A nanobody against glutaredoxin 1

An aspartate marks this site on glutaredoxin 1 from Pseudomonadota, sitting just where a loop runs into a helix. The surrounding surface includes that helix and the target's C-terminal tail.

The target sequence is: MKVIRWILGRLIILLDFMFSPKPILRDKTSQDLVNTITNRYKLYQYYACPFCVKVRRFLRKESINIEFIDAKDEFHKKDLTQNGGMLKVPCLRVGSKKNQVKWIYESNEIINFISKEIKSI

The starting nanobody is: QVQLQESGGGLVQPGGSLRLSCAASGFTFSDFWMYWVRQAPEKGLEWVSTITDDGLTTYYKDSVKGRFTVSRDNAKNTLYLQMNSLKPEDAAQYYCARADKKRRGHIYRGQGTQVTVSS

In silico complex, binder last:
Amino acid sequence: MKVIRWILGRLIILLDFMFSPKPILRDKTSQDLVNTITNRYKLYQYYACPFCVKVRRFLRKESINIEFIDAKDEFHKKDLTQNGGMLKVPCLRVGSKKNQVKWIYESNEIINFISKEIKSI
Amino acid sequence: QVQLQESGGGLVQPGGSLRLSCAASGFTFSDFWMYWVRQAPEKGLEWVSTITDDGLTTYYKDSVKGRFTVSRDNAKNTLYLQMNSLKPEDAAQYYCARADKKRRGHIYRGQGTQVTVSS
Repeated sequence: MKVIRWILGRLIILLDFMFSPKPILRDKTSQDLVNTITNRYKLYQYYACPFCVKVRRFLRKESINIEFIDAKDEFHKKDLTQNGGMLKVPCLRVGSKKNQVKWIYESNEIINFISKEIKSI
Repeated sequence: QVQLQESGGGLVQPGGSLRLSCAASGFTFSDFWMYWVRQAPEKGLEWVSTITDDGLTTYYKDSVKGRFTVSRDNAKNTLYLQMNSLKPEDAAQYYCARADKKRRGHIYRGQGTQVTVSS
């Protein structure tokens, strides 16, 4: 099973590379606005996870540059579990202050949340 | 023709308050989410706040939560930003903005209103 899972992960990454979505081109003012909104985001993810790839493809299409956090790293794994509530990826962390941080699980919910915040910018 | 006109800026002492207004015309104001953004000298544009088209949901930059309140009056085509407990780092040119639905990746904004906070 590990070999099959590894092969499928490599196929997903290859297909993502070959069929990479074309990023939107915004003017400087609009891109600055999106960047300052999305600068609050960190994405906990695994590189070859299909649902994480789905979120990363959305981010590329929308020209959103955020920090990706490898949830296989033991420190980040504990952070996600203890502060997010469960060890699942993808998970979007929104905000920087402890009592104002929001943790959003599920690829579709993450995409929907980000789409609302940038609202067609 | 889309027009946005900000007003209400000025000079205020730290801890003071200002209320910014944005008059909108040339489009159906109630169909659009509105944004407040600001720009300090030699800095990039910074998002401050968002309000939904119906005015029921608001979002804020972390550093202004609890101090700033965005609101709108769709009958008057006006967007507001109540700024309380102002700090020197809030000094900037403030703009209201909306997305351009016809040209994705572009926004409309006004000329802005200057907020200055001096000790």

All structures and outcomes here are computed, so stronger and weaker describe predictions and not measured affinities. Numbering is sequential along each chain, without an antibody scheme.

The aspartate is the target's Asp27, and its backbone hydrogen-bonds to that of Gly105 in the binder's CDR3. Next door, the binder's Arg104 forms a salt bridge with target Glu62. Framework residues Val37, Leu45 and Trp47 lie against the target helix, while Trp33 and Tyr35 of CDR1 meet the C-terminal region. Each variant is built on, and compared with, the best design so far, the incumbent.

The first variant changes glycine 105 to glutamate and isoleucine 107 to leucine, and the modelled interaction gets much weaker. Both original residues bond through their backbones to target Ser30, and Ile107 also rests against the helix at Thr29, Ser30 and Leu33. The variant cannot be placed reliably, and either replacement could be responsible.

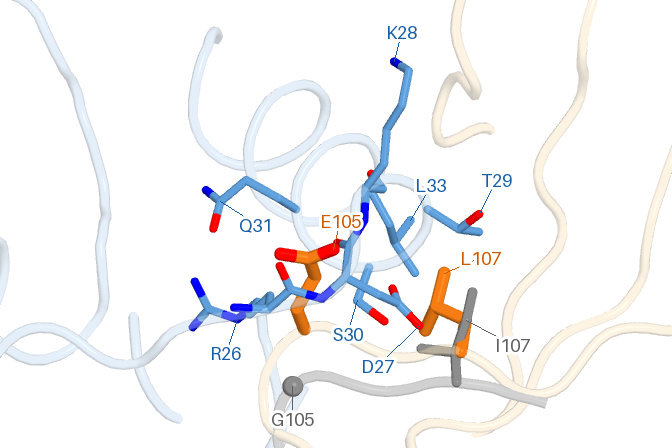
Glycine 105 to glutamate and isoleucine 107 to leucine on the earlier pose, with old side chains gray, new ones orange and target residues, including Asp27 and Ser30, blue. Only one of the repeated predictions is pictured each time, with dashes for its possible hydrogen bonds; a bond that most other predictions lack is treated as absent in the text.

Changing histidine 106 to serine in CDR3 weakens the modelled interaction. Histidine lies against target Asp27, whereas serine instead makes a backbone hydrogen bond to target Ser30. That bond apparently does not make up for the lost ring.

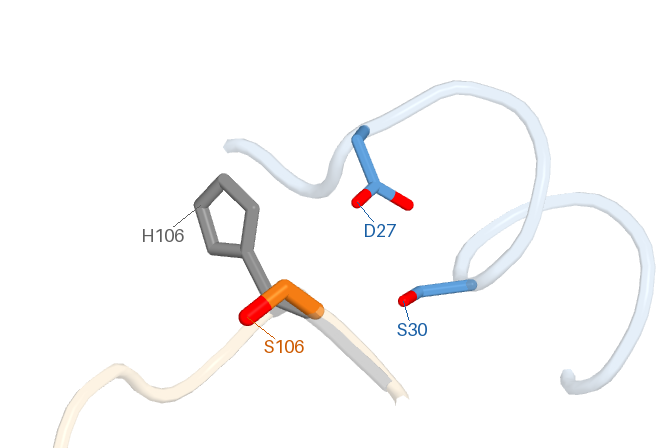
Histidine 106 to serine, beside target Asp27 and Ser30.

With aspartate 100 to asparagine, also in CDR3, the modelled interaction gets stronger. Neither residue keeps a contact with the target, but the binder's His106 gains a hydrogen bond to target Asp27, so removing the charge may help the loop settle. This becomes the incumbent, and several of its other contacts differ from those at the start.

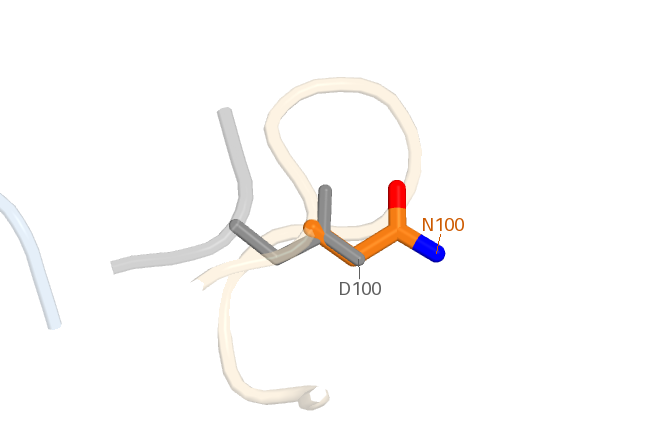
Aspartate 100 to asparagine, with no target residue near enough to draw.

Tyrosine 59 to phenylalanine, in CDR2, together with arginine 104 to phenylalanine makes the modelled interaction far weaker. In the incumbent, Tyr59 covers target Leu33 and Ile37. Arg104 lies against target Ile24 and Ile121, bonds to the latter's backbone and pairs with Glu62, despite the like charge of target Arg26 nearby. Phenylalanine cannot supply those polar contacts, which may explain why no dependable pose emerges, although the replacements are not separated.

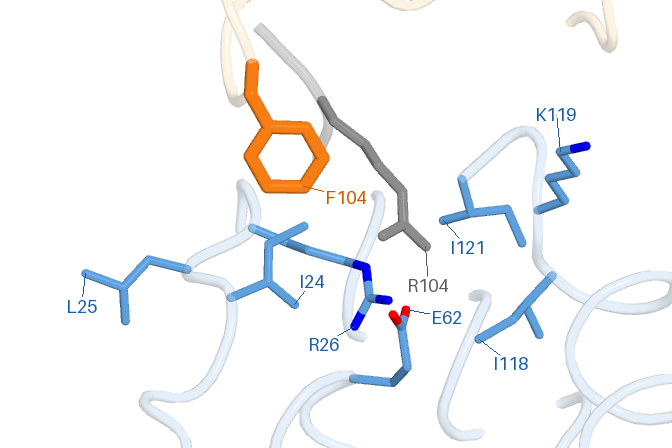
Arginine 104 to phenylalanine on the earlier pose, near target Ile24, Glu62 and Ile121.

The next variant takes histidine 106 to threonine and isoleucine 107 to glycine, and the modelled interaction weakens sharply. Both old residues hydrogen-bond to target Asp27, Ile107 through its backbone. Glycine could keep such a bond, but added flexibility and the missing histidine ring may unsettle the loop. The variant's placement is too uncertain to tell.

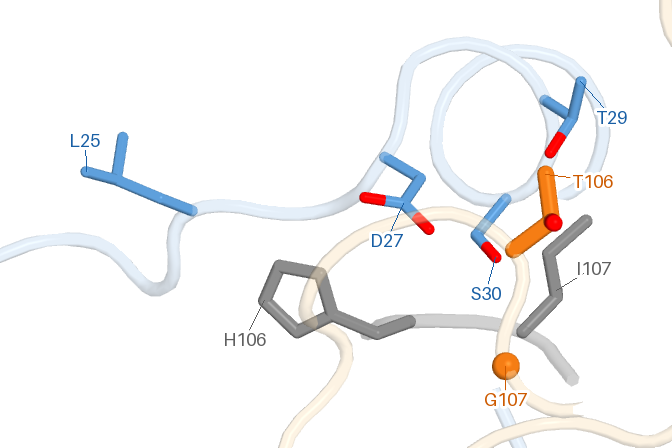
Histidine 106 to threonine and isoleucine 107 to glycine on the earlier pose, near target Asp27 and Ser30.

Combining tryptophan 33 to histidine with arginine 104 to glutamine gives a much weaker modelled interaction, with no convincing pose. The binder's Trp33 had rested on target Ile121, and histidine offers less nonpolar surface. Glutamine can hydrogen-bond but has no charge to pair with target Glu62. Either loss could matter.

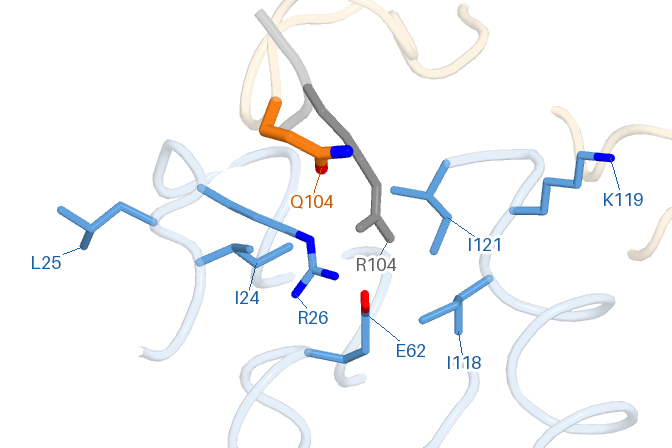
Arginine 104 to glutamine, near target Ile24, Arg26 and Glu62.

When tyrosine 35 goes to glutamine and arginine 104 to tyrosine, the modelled interaction again gets far weaker. The replacements remove a ring from target Leu33 and the positive charge facing target Glu62. New contacts cannot be read with confidence. The salt bridge is a recurring suspect, but no variant so far replaces the arginine alone.

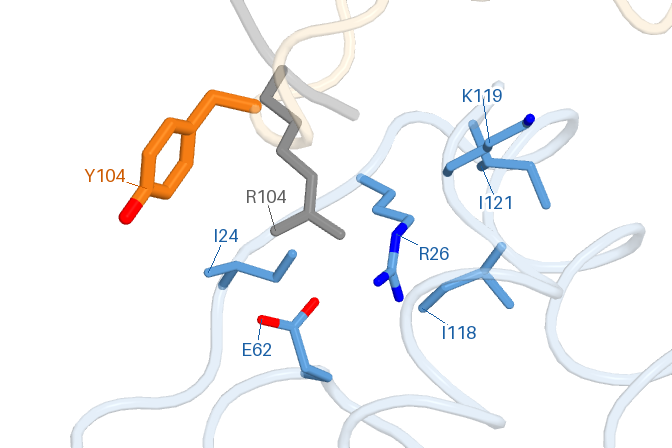
Arginine 104 to tyrosine, near target Ile24, Glu62 and Ile121.

Histidine 106 to serine, now on the Asn100 background, makes the modelled interaction weaker. The packing and hydrogen bond with target Asp27 give way to a backbone bond to target Ser30, and the binder's Tyr35 gains a bond to the backbone of target Lys119. These gains seem insufficient to replace the histidine.

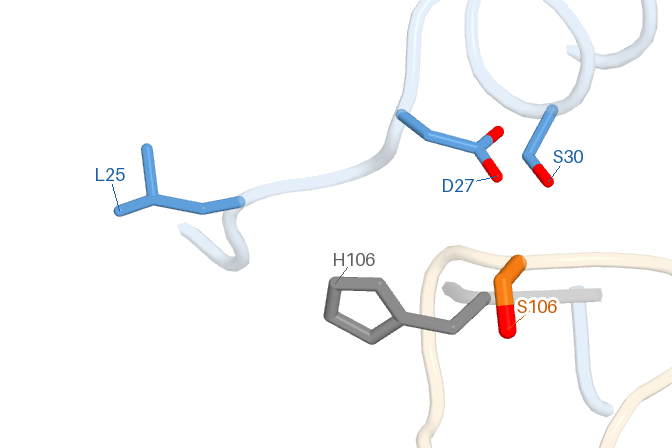
Histidine 106 to serine, with target Leu25, Asp27 and Ser30.

Tyrosine 59 to tryptophan plus isoleucine 107 to lysine weakens the modelled interaction greatly, leaving the pose unresolved. A larger ring may not fit where Tyr59 meets target Leu33 and Ile37. Lysine might look suited to target Asp27, but position 107 bonds to it through the backbone, so a charged side chain need not help.

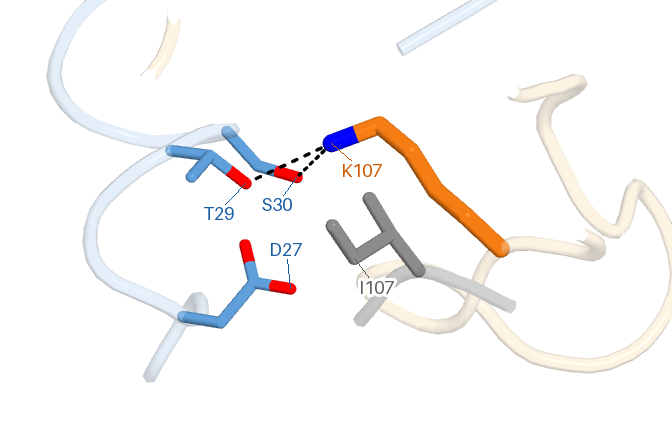
Isoleucine 107 to lysine, near target Asp27, Thr29 and Ser30.

With glycine 105 to tyrosine and histidine 106 to lysine, the modelled interaction is much weaker. Both positions had engaged target Asp27, and no trustworthy arrangement replaces those contacts. Crowding at 105 and loss of the ring at 106 are both plausible causes.

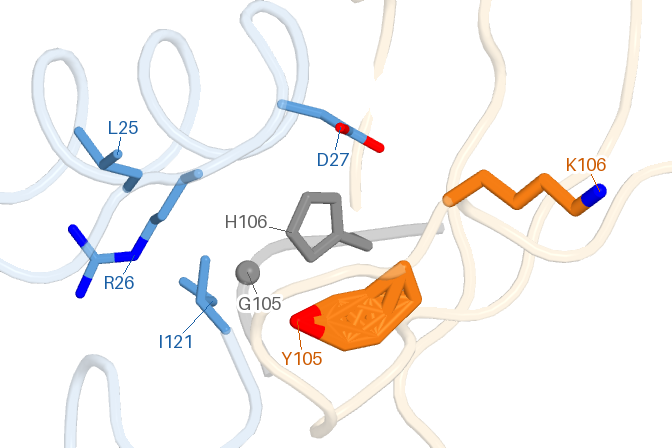
Glycine 105 to tyrosine and histidine 106 to lysine on the earlier pose, near target Arg26 and Asp27.

Glycine 105 to arginine, on its own, makes the modelled interaction far weaker, and the binder finds no definite position. This isolates the glycine. Its backbone bond to target Asp27 brings the chains close, probably leaving little room for a large side chain. The loop may also need a conformation that glycine adopts most easily.

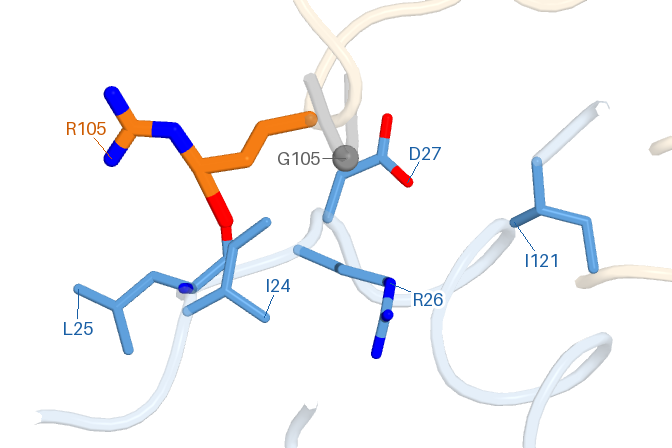
Glycine 105 to arginine, beside target Leu25, Arg26 and Asp27.

Pairing glycine 105 to lysine with isoleucine 107 to leucine leaves the modelled interaction much weaker. Both old residues made backbone bonds to target Asp27, whose fate is unclear without a reliable pose. Losing glycine could be enough, so this says little about leucine.

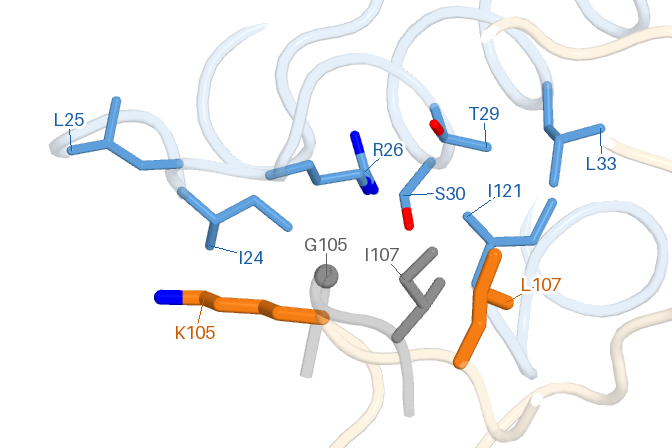
Glycine 105 to lysine and isoleucine 107 to leucine, near target Arg26, Ser30 and Leu33.

In CDR2, threonine 50 to lysine weakens the modelled interaction severely. The compact threonine sits against target Leu33, where a long, charged side chain is probably hard to bury. There is no credible pose to confirm this.

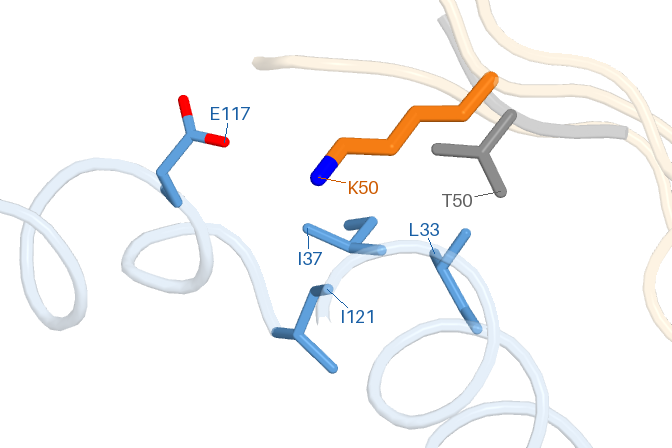
Threonine 50 to lysine, near target Leu33, Ile37 and Glu117.

In CDR3, lysine 102 to glutamate strengthens the modelled interaction, and it joins Asn100 in the incumbent. Neither side chain touches the target consistently, so the contacts do not explain the gain. A longer-range electrostatic effect of the charge reversal is possible.

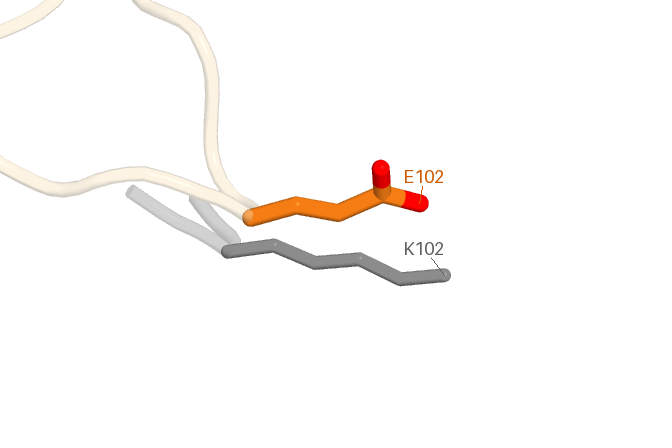
Lysine 102 to glutamate, with no target residue close enough to show.

Changing histidine 106 to methionine makes the modelled interaction much weaker. Methionine still lies against target Asp27 but loses the hydrogen bond. Simple contact seems not to suffice, and a polar ring may suit the aspartate better than a flexible, nonpolar chain.

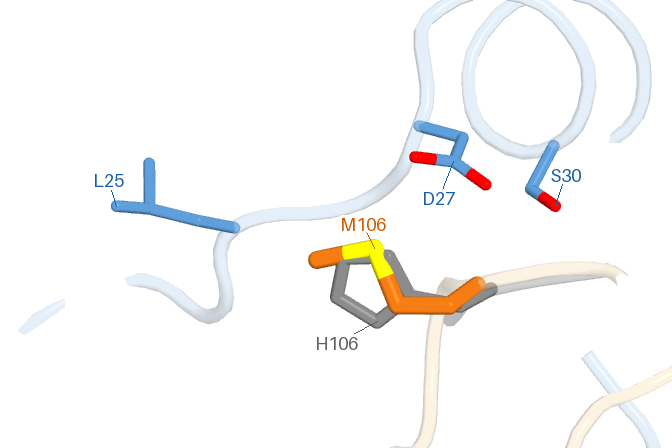
Histidine 106 to methionine, with target Leu25, Asp27 and Ser30.

With tyrosine 35 to serine and arginine 103 to lysine, the modelled interaction gets stronger, and both replacements are carried forward. Serine only grazes target Leu33, where tyrosine had packed, and position 103 in CDR3 has no lasting target contact either way. The binder's His106 even loses its hydrogen bond to target Asp27, so that bond is unlikely to be the whole of histidine's value. These contacts do not account for the improvement, and neither replacement can be credited alone.

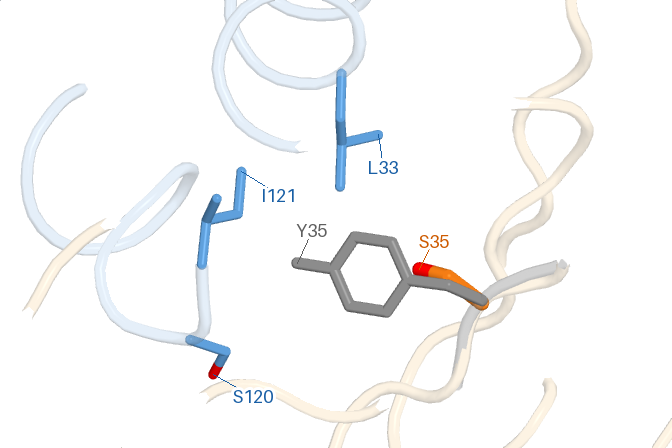
Tyrosine 35 to serine, near target Leu33, Ser120 and Ile121.

Threonine 50 to serine with glycine 105 to tyrosine gives a far weaker modelled interaction and no settled pose. Serine removes a methyl group beside target Leu33, while tyrosine adds bulk where the binder's backbone bonds to target Asp27 and Ser30. Earlier variants make the glycine the likelier cause, without clearing the serine.

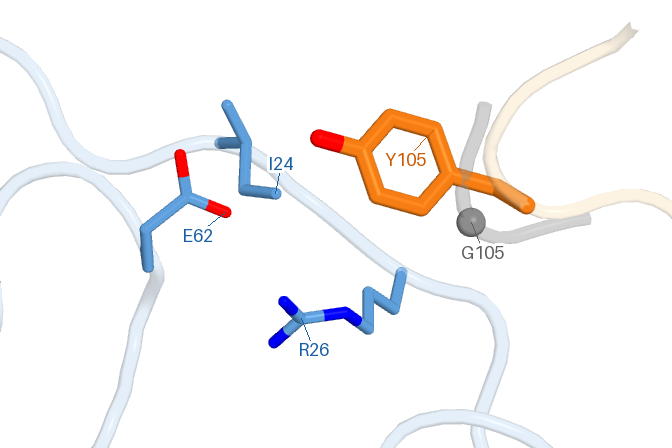
Glycine 105 to tyrosine, near target Ile24, Arg26 and Glu62.

When tyrosine 59 goes to arginine, the modelled interaction gets much weaker and the placement becomes uncertain. The ring had covered target Leu33 and Ile37, a nonpolar patch that presumably suits an aromatic face better than a positive charge.

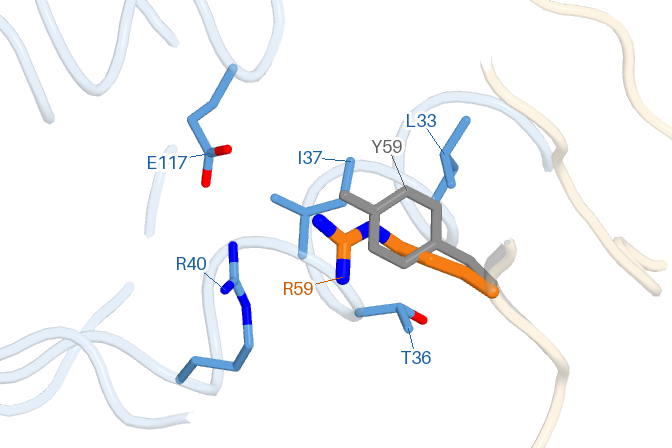
Tyrosine 59 to arginine on the earlier pose, near target Leu33, Ile37 and Arg40.

The best design overall carries tyrosine 35 to serine, aspartate 100 to asparagine, lysine 102 to glutamate and arginine 103 to lysine. Its modelled interaction is far stronger than the starting design's, and its interface is predicted with confidence.

Its sequence is: QVQLQESGGGLVQPGGSLRLSCAASGFTFSDFWMSWVRQAPEKGLEWVSTITDDGLTTYYKDSVKGRFTVSRDNAKNTLYLQMNSLKPEDAAQYYCARANKEKRGHIYRGQGTQVTVSS

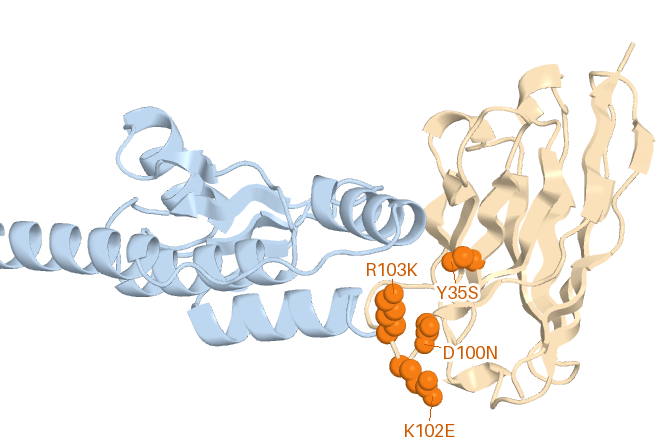
The final complex, with the target pale blue, the binder pale orange and side chains that differ from the start as orange spheres.

Against this target, the predictions favor a CDR3 that runs close to target Asp27, with glycine at 105, histidine at 106 and backbone hydrogen bonds from 105 and 107. They also support keeping the binder's Ile107 and its Arg104, which reaches target Ile24 and Glu62, although both were only replaced alongside other residues. On the helix, target Leu33 and Ile37 appear to want uncharged cover, supplied by the binder's compact Thr50 and aromatic Trp33, Trp47 and Tyr59. The binder's Val37 and Leu45 meet target Thr29 and, like Trp47, were never varied.

The replacements to avoid are large side chains at binder position 105, serine or methionine at 106, and positive charge at 50 or 59. The predicted gains come from leaving those contacts in place and adjusting their surroundings, with asparagine at 100, glutamate at 102, and serine at 35 together with lysine at 103.